The target was the UPF0102 protein BL0935 from Bifidobacterium longum: MGDRNLTPKQFGALGEQYAAAWLEEHGWTTLSRNWHTRYGELDIVMLNPEYTVVFVEVKSRRSMHYGYPQEAITPAKQHNLRKAACDWLLDRRNRVPHSAVRFDVVTIVLRVGRPLVHHIENAF

The starting design was a minibinder of 69 residues: MKKLKEIEKLSLKEAKKIVKKDSPKAYKELLKQLKKLNISSDSFPSLQVKDGKYVALFEDGKVIYLEIN

Predicted structure:
Amino acid sequence: MGDRNLTPKQFGALGEQYAAAWLEEHGWTTLSRNWHTRYGELDIVMLNPEYTVVFVEVKSRRSMHYGYPQEAITPAKQHNLRKAACDWLLDRRNRVPHSAVRFDVVTIVLRVGRPLVHHIENAF
Amino acid sequence: MKKLKEIEKLSLKEAKKIVKKDSPKAYKELLKQLKKLNISSDSFPSLQVKDGKYVALFEDGKVIYLEIN
């Protein structure tokens, strides 16, 4: 049941919604979604069961054609995401006990049936 | 001054210089935490400051918070 008429924005939002729910089913807690900073947007910020604050970048795709290396985030984007993460961490509203910070990538492949989830921990 | 604290690449040596200039107390605490967390001298932290607080975020996920006061 893929919606082939979705705009790129709608398609990305579905992927983000699915990724957050999938991580929550695995015991993670959503702290923020679509957090805007002057350096860009943080897609999902989660707290995992090990008390790590995880900044999750979500990619939505329609194809499973071999893509492990294609999940890499450019160095420029990595720097911006790290700056955005620092802004998030310094905001008093976002205080949460944590021992570490991590950046992950989750790719959601929309297909006939259940979406495929590919989770890269410590992506950068 | 604030833009320098937000540069994209900052060696640990450069980060130490910034913190030392802003607050000798924070510098002493930084050295203590670097030793406690066993952070490599070759690291490149992301350093940011807001409202008298620093965060230093390291490549391996370690994080240090400092008060400037």

The site combined a helical face of the target, from His79 through Cys86 to Leu90, with a strand carrying Ala100, Val101 and Phe103. Target loops added Arg38, Tyr39, Asp91, Arg92, Arg95 and His98. The binder met this surface with three strands and a loop near its N terminus.

All structures and binding effects described here were predicted by computation, and none was measured. Each candidate was built on the best design up to that point, called the template.

## Candidate 1: positions 48 and 55

This candidate had arginine in place of Gln48 and leucine in place of Val55, on the binder's first and second strands. Both original residues lay against target Cys86, and the valine also met Leu90. Against the template, the variant lost heavily on predicted affinity. No reliable binding pose emerged. Larger side chains may have crowded the helix, but the two effects could not be separated.

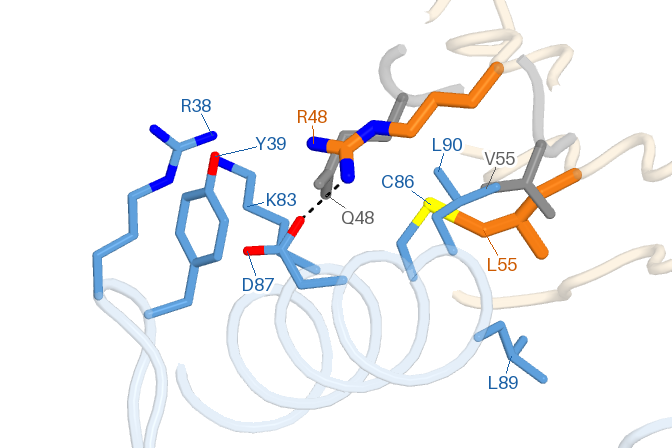
Arginine in place of Gln48 and leucine in place of Val55 near target Tyr39, Cys86 and Leu90, with old side chains gray, new ones orange and target residues blue. These views use one predicted model apiece and draw its polar contacts as dashes; the description keeps to bonds found in a majority of the models.

## Candidate 2: position 55

Phenylalanine went in place of binder Val55, which rested on target Cys86 and Leu90. Checked in silico, it looked like a severe downgrade. The binder could not be placed with confidence, so I could only infer that the space over the helix was too shallow for an aromatic ring.

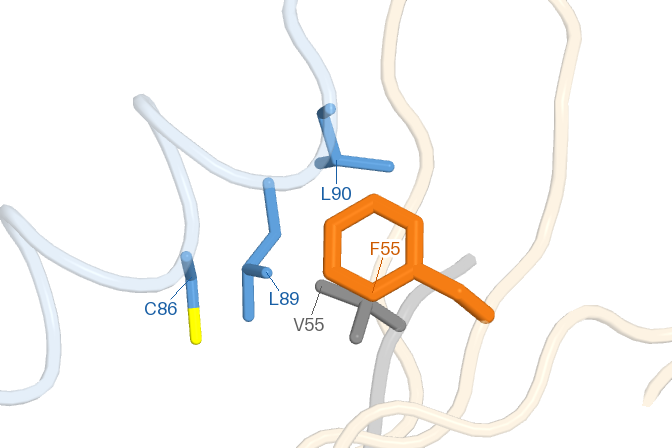
Phenylalanine in place of Val55, laid onto the template's pose beside target Cys86, Leu89 and Leu90.

## Candidate 3: positions 48 and 61

Arginine in place of Gln48 came with tyrosine in place of Gly61. The glutamine touched target Cys86, while the glycine, on the third strand, made a backbone-to-backbone hydrogen bond with target Val101. The thing to know about this pair was that it greatly weakened the modelled interaction. Again there was no trustworthy pose. Either crowding at the helix or disturbed strand pairing could have been responsible.

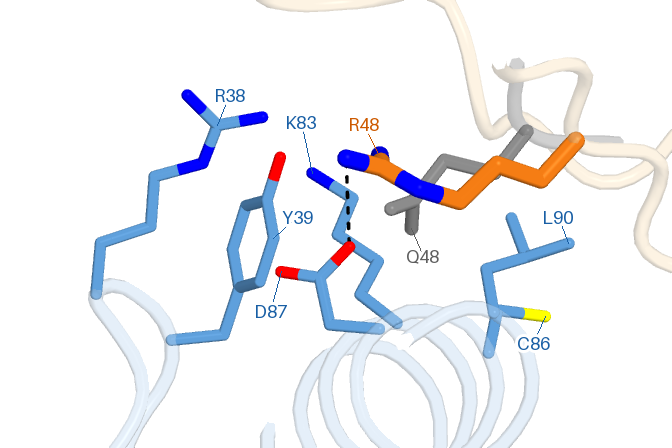
Arginine in place of Gln48, near target Tyr39, Cys86, Asp87 and Leu90.

## Candidate 4: positions 7 and 44

The binder received proline in place of Ile7 and serine in place of Phe44, both loop residues without a lasting target contact. This variant beat the template on predicted affinity, and both substitutions were carried forward. Pro7 settled against target His79, while Ser44 made no consistent contact. Proline restricts the backbone and may have steadied the loop, though this candidate did not isolate its share.

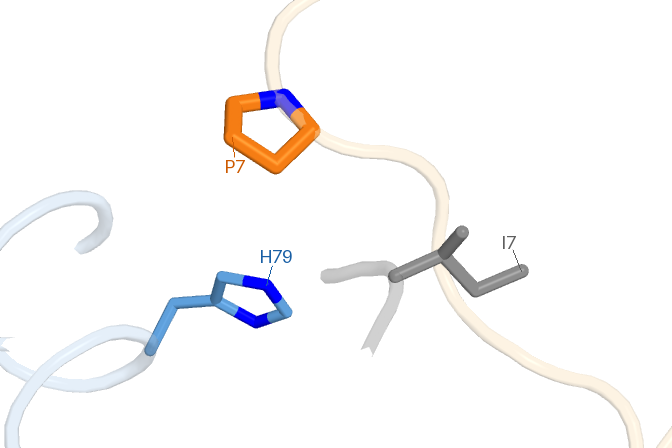
Proline in place of Ile7 beside target His79, with the old binder laid onto the new pose.

## Candidate 5: position 46

Isoleucine went in place of Ser46, a first-strand residue that only grazed target Arg82 and Cys86. In the calculation it looked like an upgrade, and it became the template. Ile46 sat firmly against both residues. Binder Pro7 also gained target Tyr39 and Lys83, and binder Gln48 reached Leu90 while losing a hydrogen bond to Tyr39. A branched hydrophobic side chain suits a strand, and this one probably filled space that serine had left open.

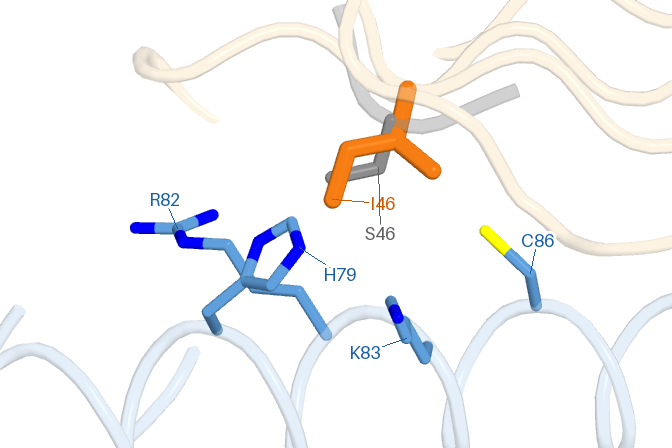
Isoleucine in place of Ser46, with target His79, Arg82, Lys83 and Cys86.

## Candidate 6: position 65

Methionine went in place of Tyr65, a third-strand residue that lay against target His98 and hydrogen-bonded to it. The main point was that this sharply weakened the predicted interaction. Met65 met target Leu89 instead, and other contacts shifted, with binder Leu57 losing target Val101. The likely cost was the tyrosine's hold on His98, since methionine has neither a ring nor a hydroxyl.

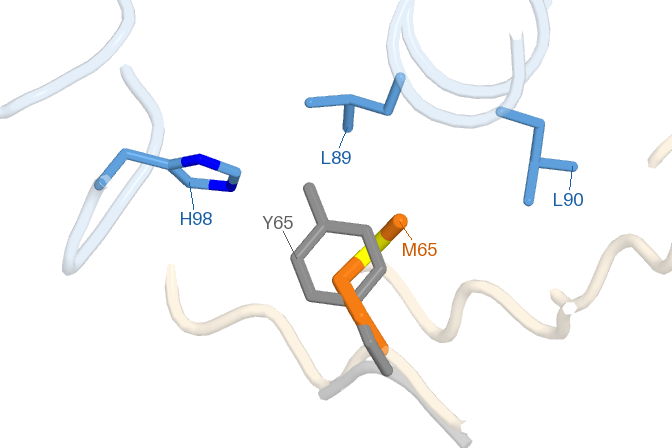
Methionine in place of Tyr65, with target Leu89, Leu90 and His98.

## Candidate 7: position 48

Glycine went in place of binder Gln48, which by then leaned on target Cys86 and Leu90. Set against the template, the glycine variant won on computed affinity and was kept. Gly48 itself only brushed Leu90, but binder Glu6 gained a salt bridge to target Lys83, and binder Pro7 reached Cys86. My reading was that removing the side chain let the N-terminal loop settle closer to the helix.

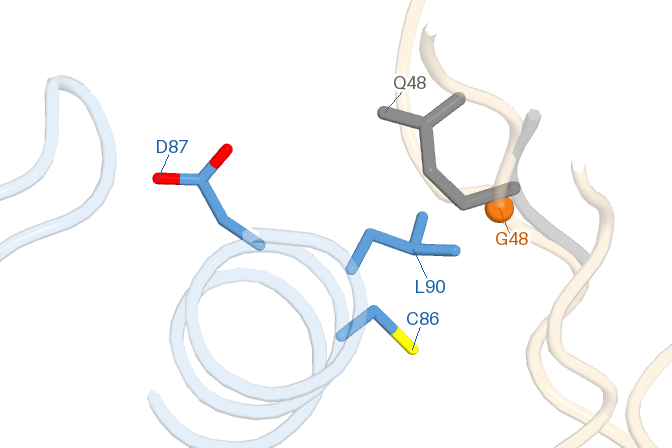
Glycine in place of Gln48, with target Cys86, Asp87 and Leu90.

## Candidate 8: position 50

Arginine went in place of Lys50, a first-strand residue that lay along target Leu90 and formed a salt bridge with Asp91. Checked computationally, it looked like a wash, and lysine stayed. Arg50 kept both contacts and added a salt bridge to target Asp87. Either long, positive side chain apparently served, perhaps because an extra ion pair gains little when water competes for it.

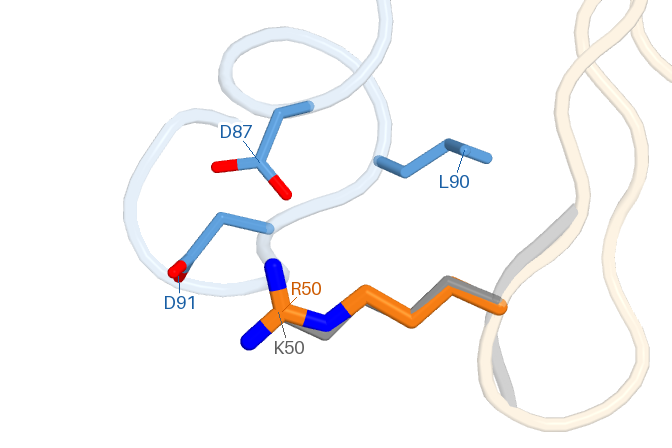
Arginine in place of Lys50, with target Asp87, Leu90 and Asp91.

## Candidate 9: position 5

Arginine went in place of Lys5, a binder loop residue in glancing contact with target Arg38. The thing to know here was that the modelled interaction hardly moved, so the template stood. Arg5 found no stable partner, which suggested that the position contributed little.

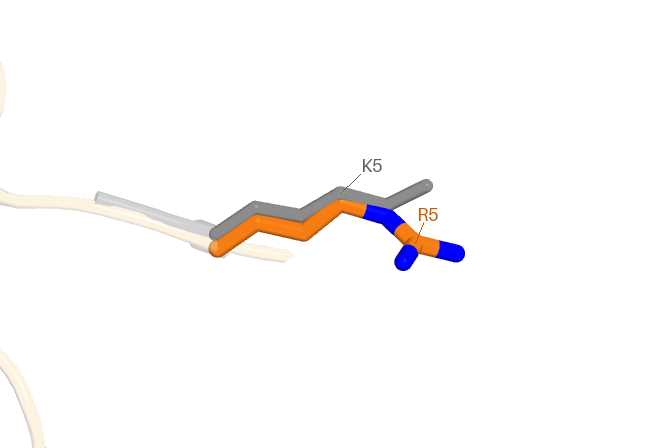
Arginine in place of Lys5, with no target residue near enough to be drawn.

## Candidate 10: position 53

Isoleucine went in place of Lys53, a second-strand residue that touched target Leu90 and sat near the like charge of Arg95. The variant tied with the template on predicted affinity and was not kept. Ile53 only skimmed those residues, while binder Val55 gained target Leu89 and binder Leu57 lost Cys86. Relief from repulsion may have been offset by poorer packing.

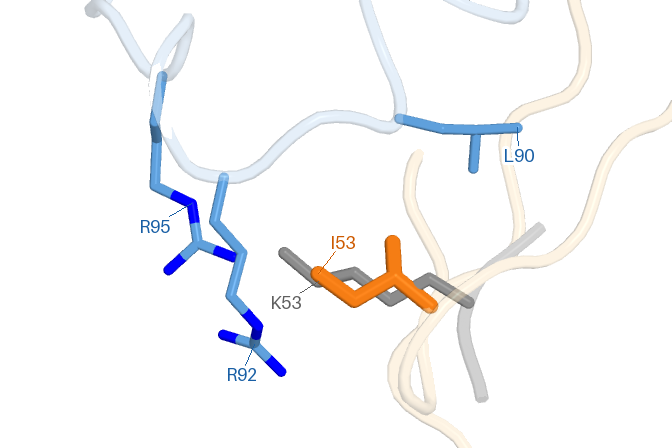
Isoleucine in place of Lys53, with target Leu90, Arg92 and Arg95.

## Candidate 11: positions 7 and 46

This candidate had isoleucine in place of Pro7 and serine in place of Ile46. The proline had contacted target Tyr39, Lys83 and Cys86, and Ile46 had covered Arg82 and Cys86. In silico, the pair looked like a major downgrade. Ile7 held no steady contact, Ser46 hardly reached the helix, and binder Glu6 lost both Tyr39 and Lys83. That agreed with the earlier value of Ile46, but still left the proline's own contribution unresolved.

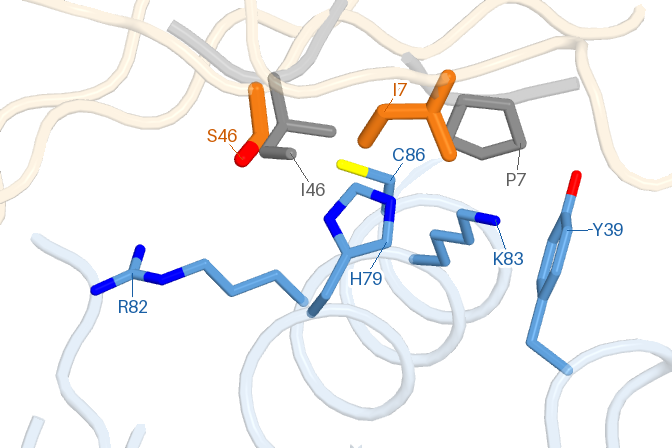
Isoleucine in place of Pro7 and serine in place of Ile46, with target Tyr39, Arg82, Lys83 and Cys86.

## Candidate 12: position 49

Alanine went in place of Val49, a first-strand residue at the fringe of target Leu90. The upshot was that it left the predicted interaction essentially alone, and valine stayed. Ala49 made the same marginal contact, so binding probably depended little on this side chain.

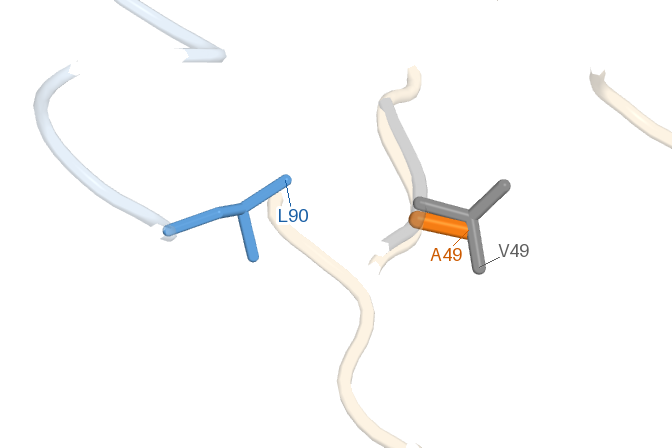
Alanine in place of Val49, beside target Leu90.

## Candidate 13: positions 57 and 61

Phenylalanine in place of Leu57 came with lysine in place of Gly61. The leucine, on the second strand, spanned target Cys86, Val101 and Phe103, and the glycine paired with the Val101 backbone. Against the template, the variant lost by a wide margin on modelled affinity.

Phe57 added target Arg82, Ala85 and Leu89. Lys61 gave up the Val101 bond, instead touching target Phe124 and hydrogen-bonding to the Asn122 backbone. Binder Ile46 lost Cys86, and binder Lys50 lost its bridge to Asp91. The new contacts seemed to displace more valuable ones, though neither substitution could be blamed alone.

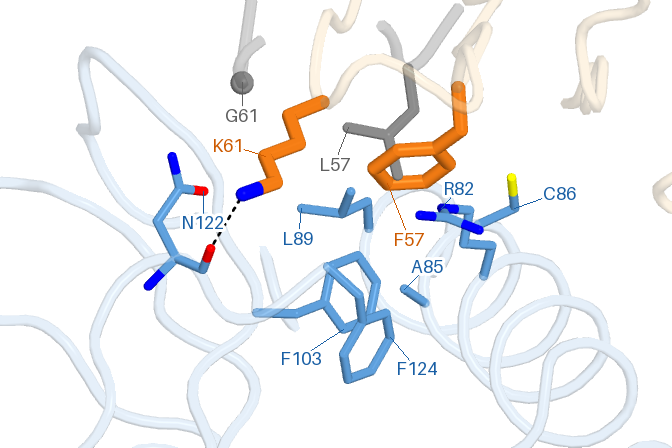
Phenylalanine in place of Leu57 and lysine in place of Gly61, with target Cys86, Leu89, Phe103, Asn122 and Phe124.

## Candidate 14: positions 48 and 65

The binder took methionine in place of Gly48, which scarcely met target Leu90, and phenylalanine in place of Tyr65, the partner of target His98. By computation, this looked like a steep downgrade. Met48 spread over target Tyr39, Cys86, Asp87 and Leu90, while binder Glu6 lost Tyr39 and Lys83 and binder Pro7 lost Cys86. Phe65 touched Leu89 and His98 but lacked the hydrogen bond. A displaced loop, the missing hydroxyl or both could have accounted for the loss.

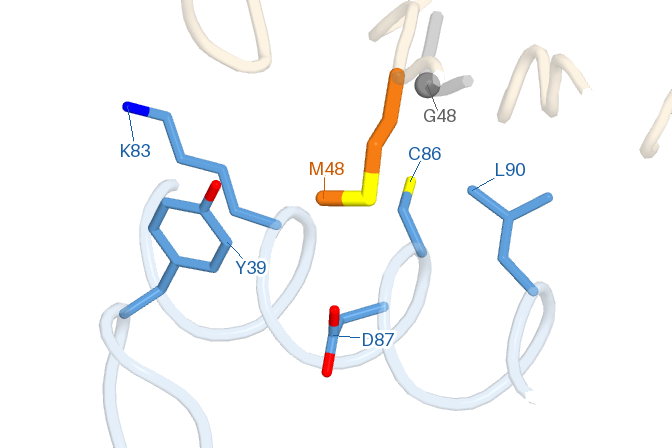
Methionine in place of Gly48, with target Tyr39, Lys83, Cys86, Asp87 and Leu90.

## Candidate 15: position 57

Methionine went in place of binder Leu57, which sat on target Cys86, Val101 and Phe103. The thing to note was that predicted binding stayed about level, and leucine was retained. Met57 kept Val101 and Phe103 and exchanged Cys86 for Arg82. A flexible hydrophobic residue of similar size appeared to do the same job.

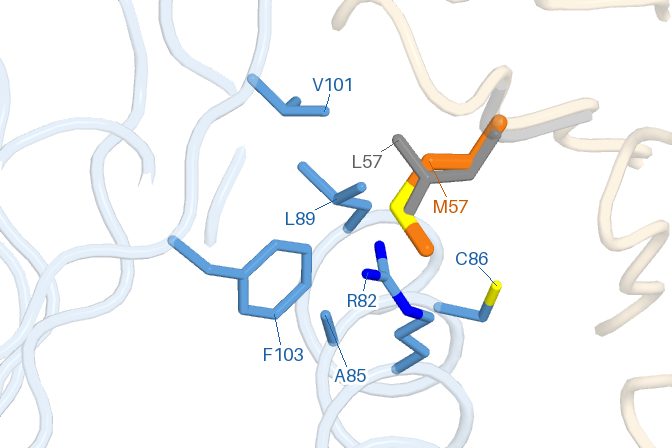
Methionine in place of Leu57, with target Arg82, Cys86, Val101 and Phe103.

## Candidate 16: position 6

Lysine went in place of Glu6, the binder loop residue that rested on target Tyr39 and formed a salt bridge with Lys83. Compared with the template, the variant lost on predicted affinity. Lys6 made only faint contact with target Arg38 and Tyr39. The charge reversal removed the bridge and was probably unwelcome near the positive Arg38 and Lys83.

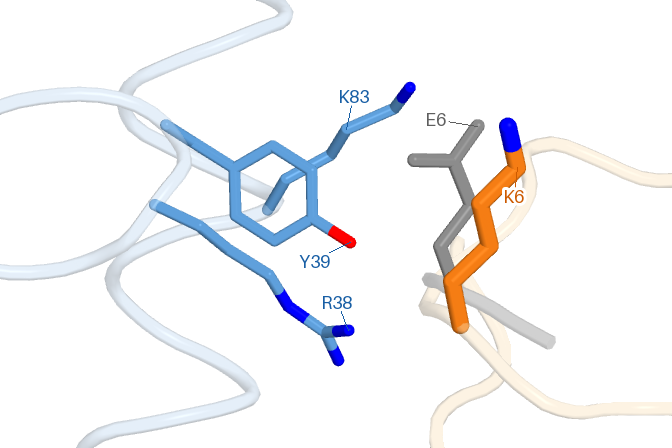
Lysine in place of Glu6, with target Arg38, Tyr39 and Lys83.

## Candidate 17: positions 6 and 51

Aspartate in place of Glu6 came with glutamate in place of Asp51. Glu6 had engaged target Tyr39 and Lys83, and Asp51, in another binder loop, just reached target Arg92. Checked in silico, the pair came out about even, and the template stood. Asp6 bridged to target Arg38 instead of Lys83, and both touched and hydrogen-bonded to Tyr39. Glu51 formed a salt bridge with Arg92. Either acid seemed workable at position 6, although the two substitutions could have offset each other.

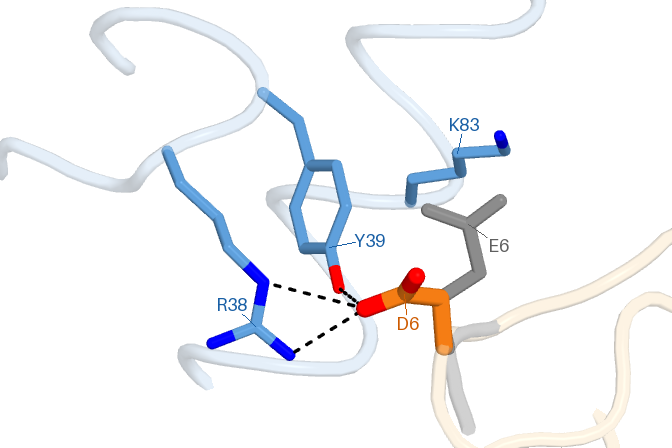
Aspartate in place of Glu6, with target Arg38, Tyr39 and Lys83.

## Candidate 18: position 11

Threonine went in place of Ser11, a binder loop residue with no regular target partner. In short, it left the computed interaction much as it was, and serine stayed. Thr11 likewise found no partner, as one might expect of a conservative change outside the interface.

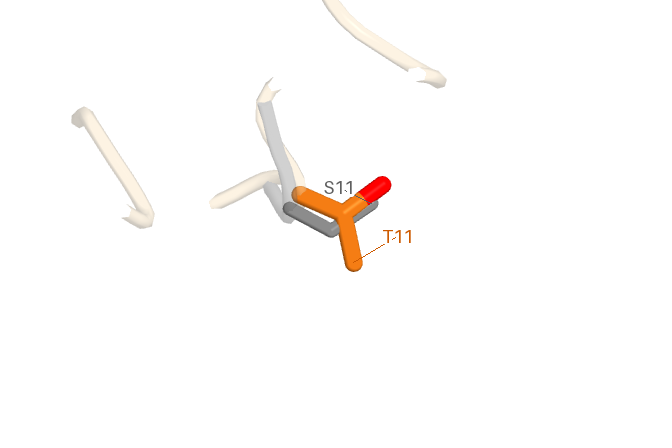
Threonine in place of Ser11, with no target residue near enough to be drawn.

## The best design and what the target favored

The best design overall was candidate 7: MKKLKEPEKLSLKEAKKIVKKDSPKAYKELLKQLKKLNISSDSSPILGVKDGKYVALFEDGKVIYLEIN

It carried proline in place of Ile7, serine in place of Phe44, isoleucine in place of Ser46 and glycine in place of Gln48. It was predicted to bind far better than the starting design, and its interface was modelled with confidence.

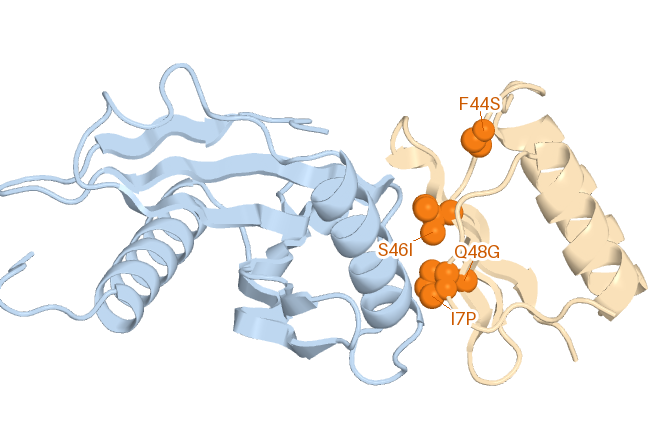
The final complex, with the target pale blue, the binder pale orange and the side chains that differ from the start as orange spheres.

The predictions favored moderately sized hydrophobic residues over the target's helix and strand: isoleucine at binder position 46 against Arg82 and Cys86, valine at 55 against Cys86 and Leu90, and leucine or methionine at 57 against Val101 and Phe103. They favored glycine at 48, apparently to make room for the loop that brought Pro7 and an acidic residue at 6 to target Tyr39 and Lys83.

On the third strand, the preferred design used Tyr65 to hold target His98, with Val63 and the Gly61 backbone against target Val101. Binder Gly61 and Pro7 were never changed alone, and Val63 was never changed at all, so their importance was less certain. Lysine or arginine at 50 suited target Asp91, and the substitutions tried at 5, 11, 49 and 53 made little difference.

The predictions argued against a positive charge at binder position 6, an aromatic ring at 55 and giving up the tyrosine at 65. Large side chains at 48 or 61 also fared poorly, though always alongside another substitution. Extra contacts from a bulkier residue did not bring better predicted binding when its neighbors lost their own hold on the target.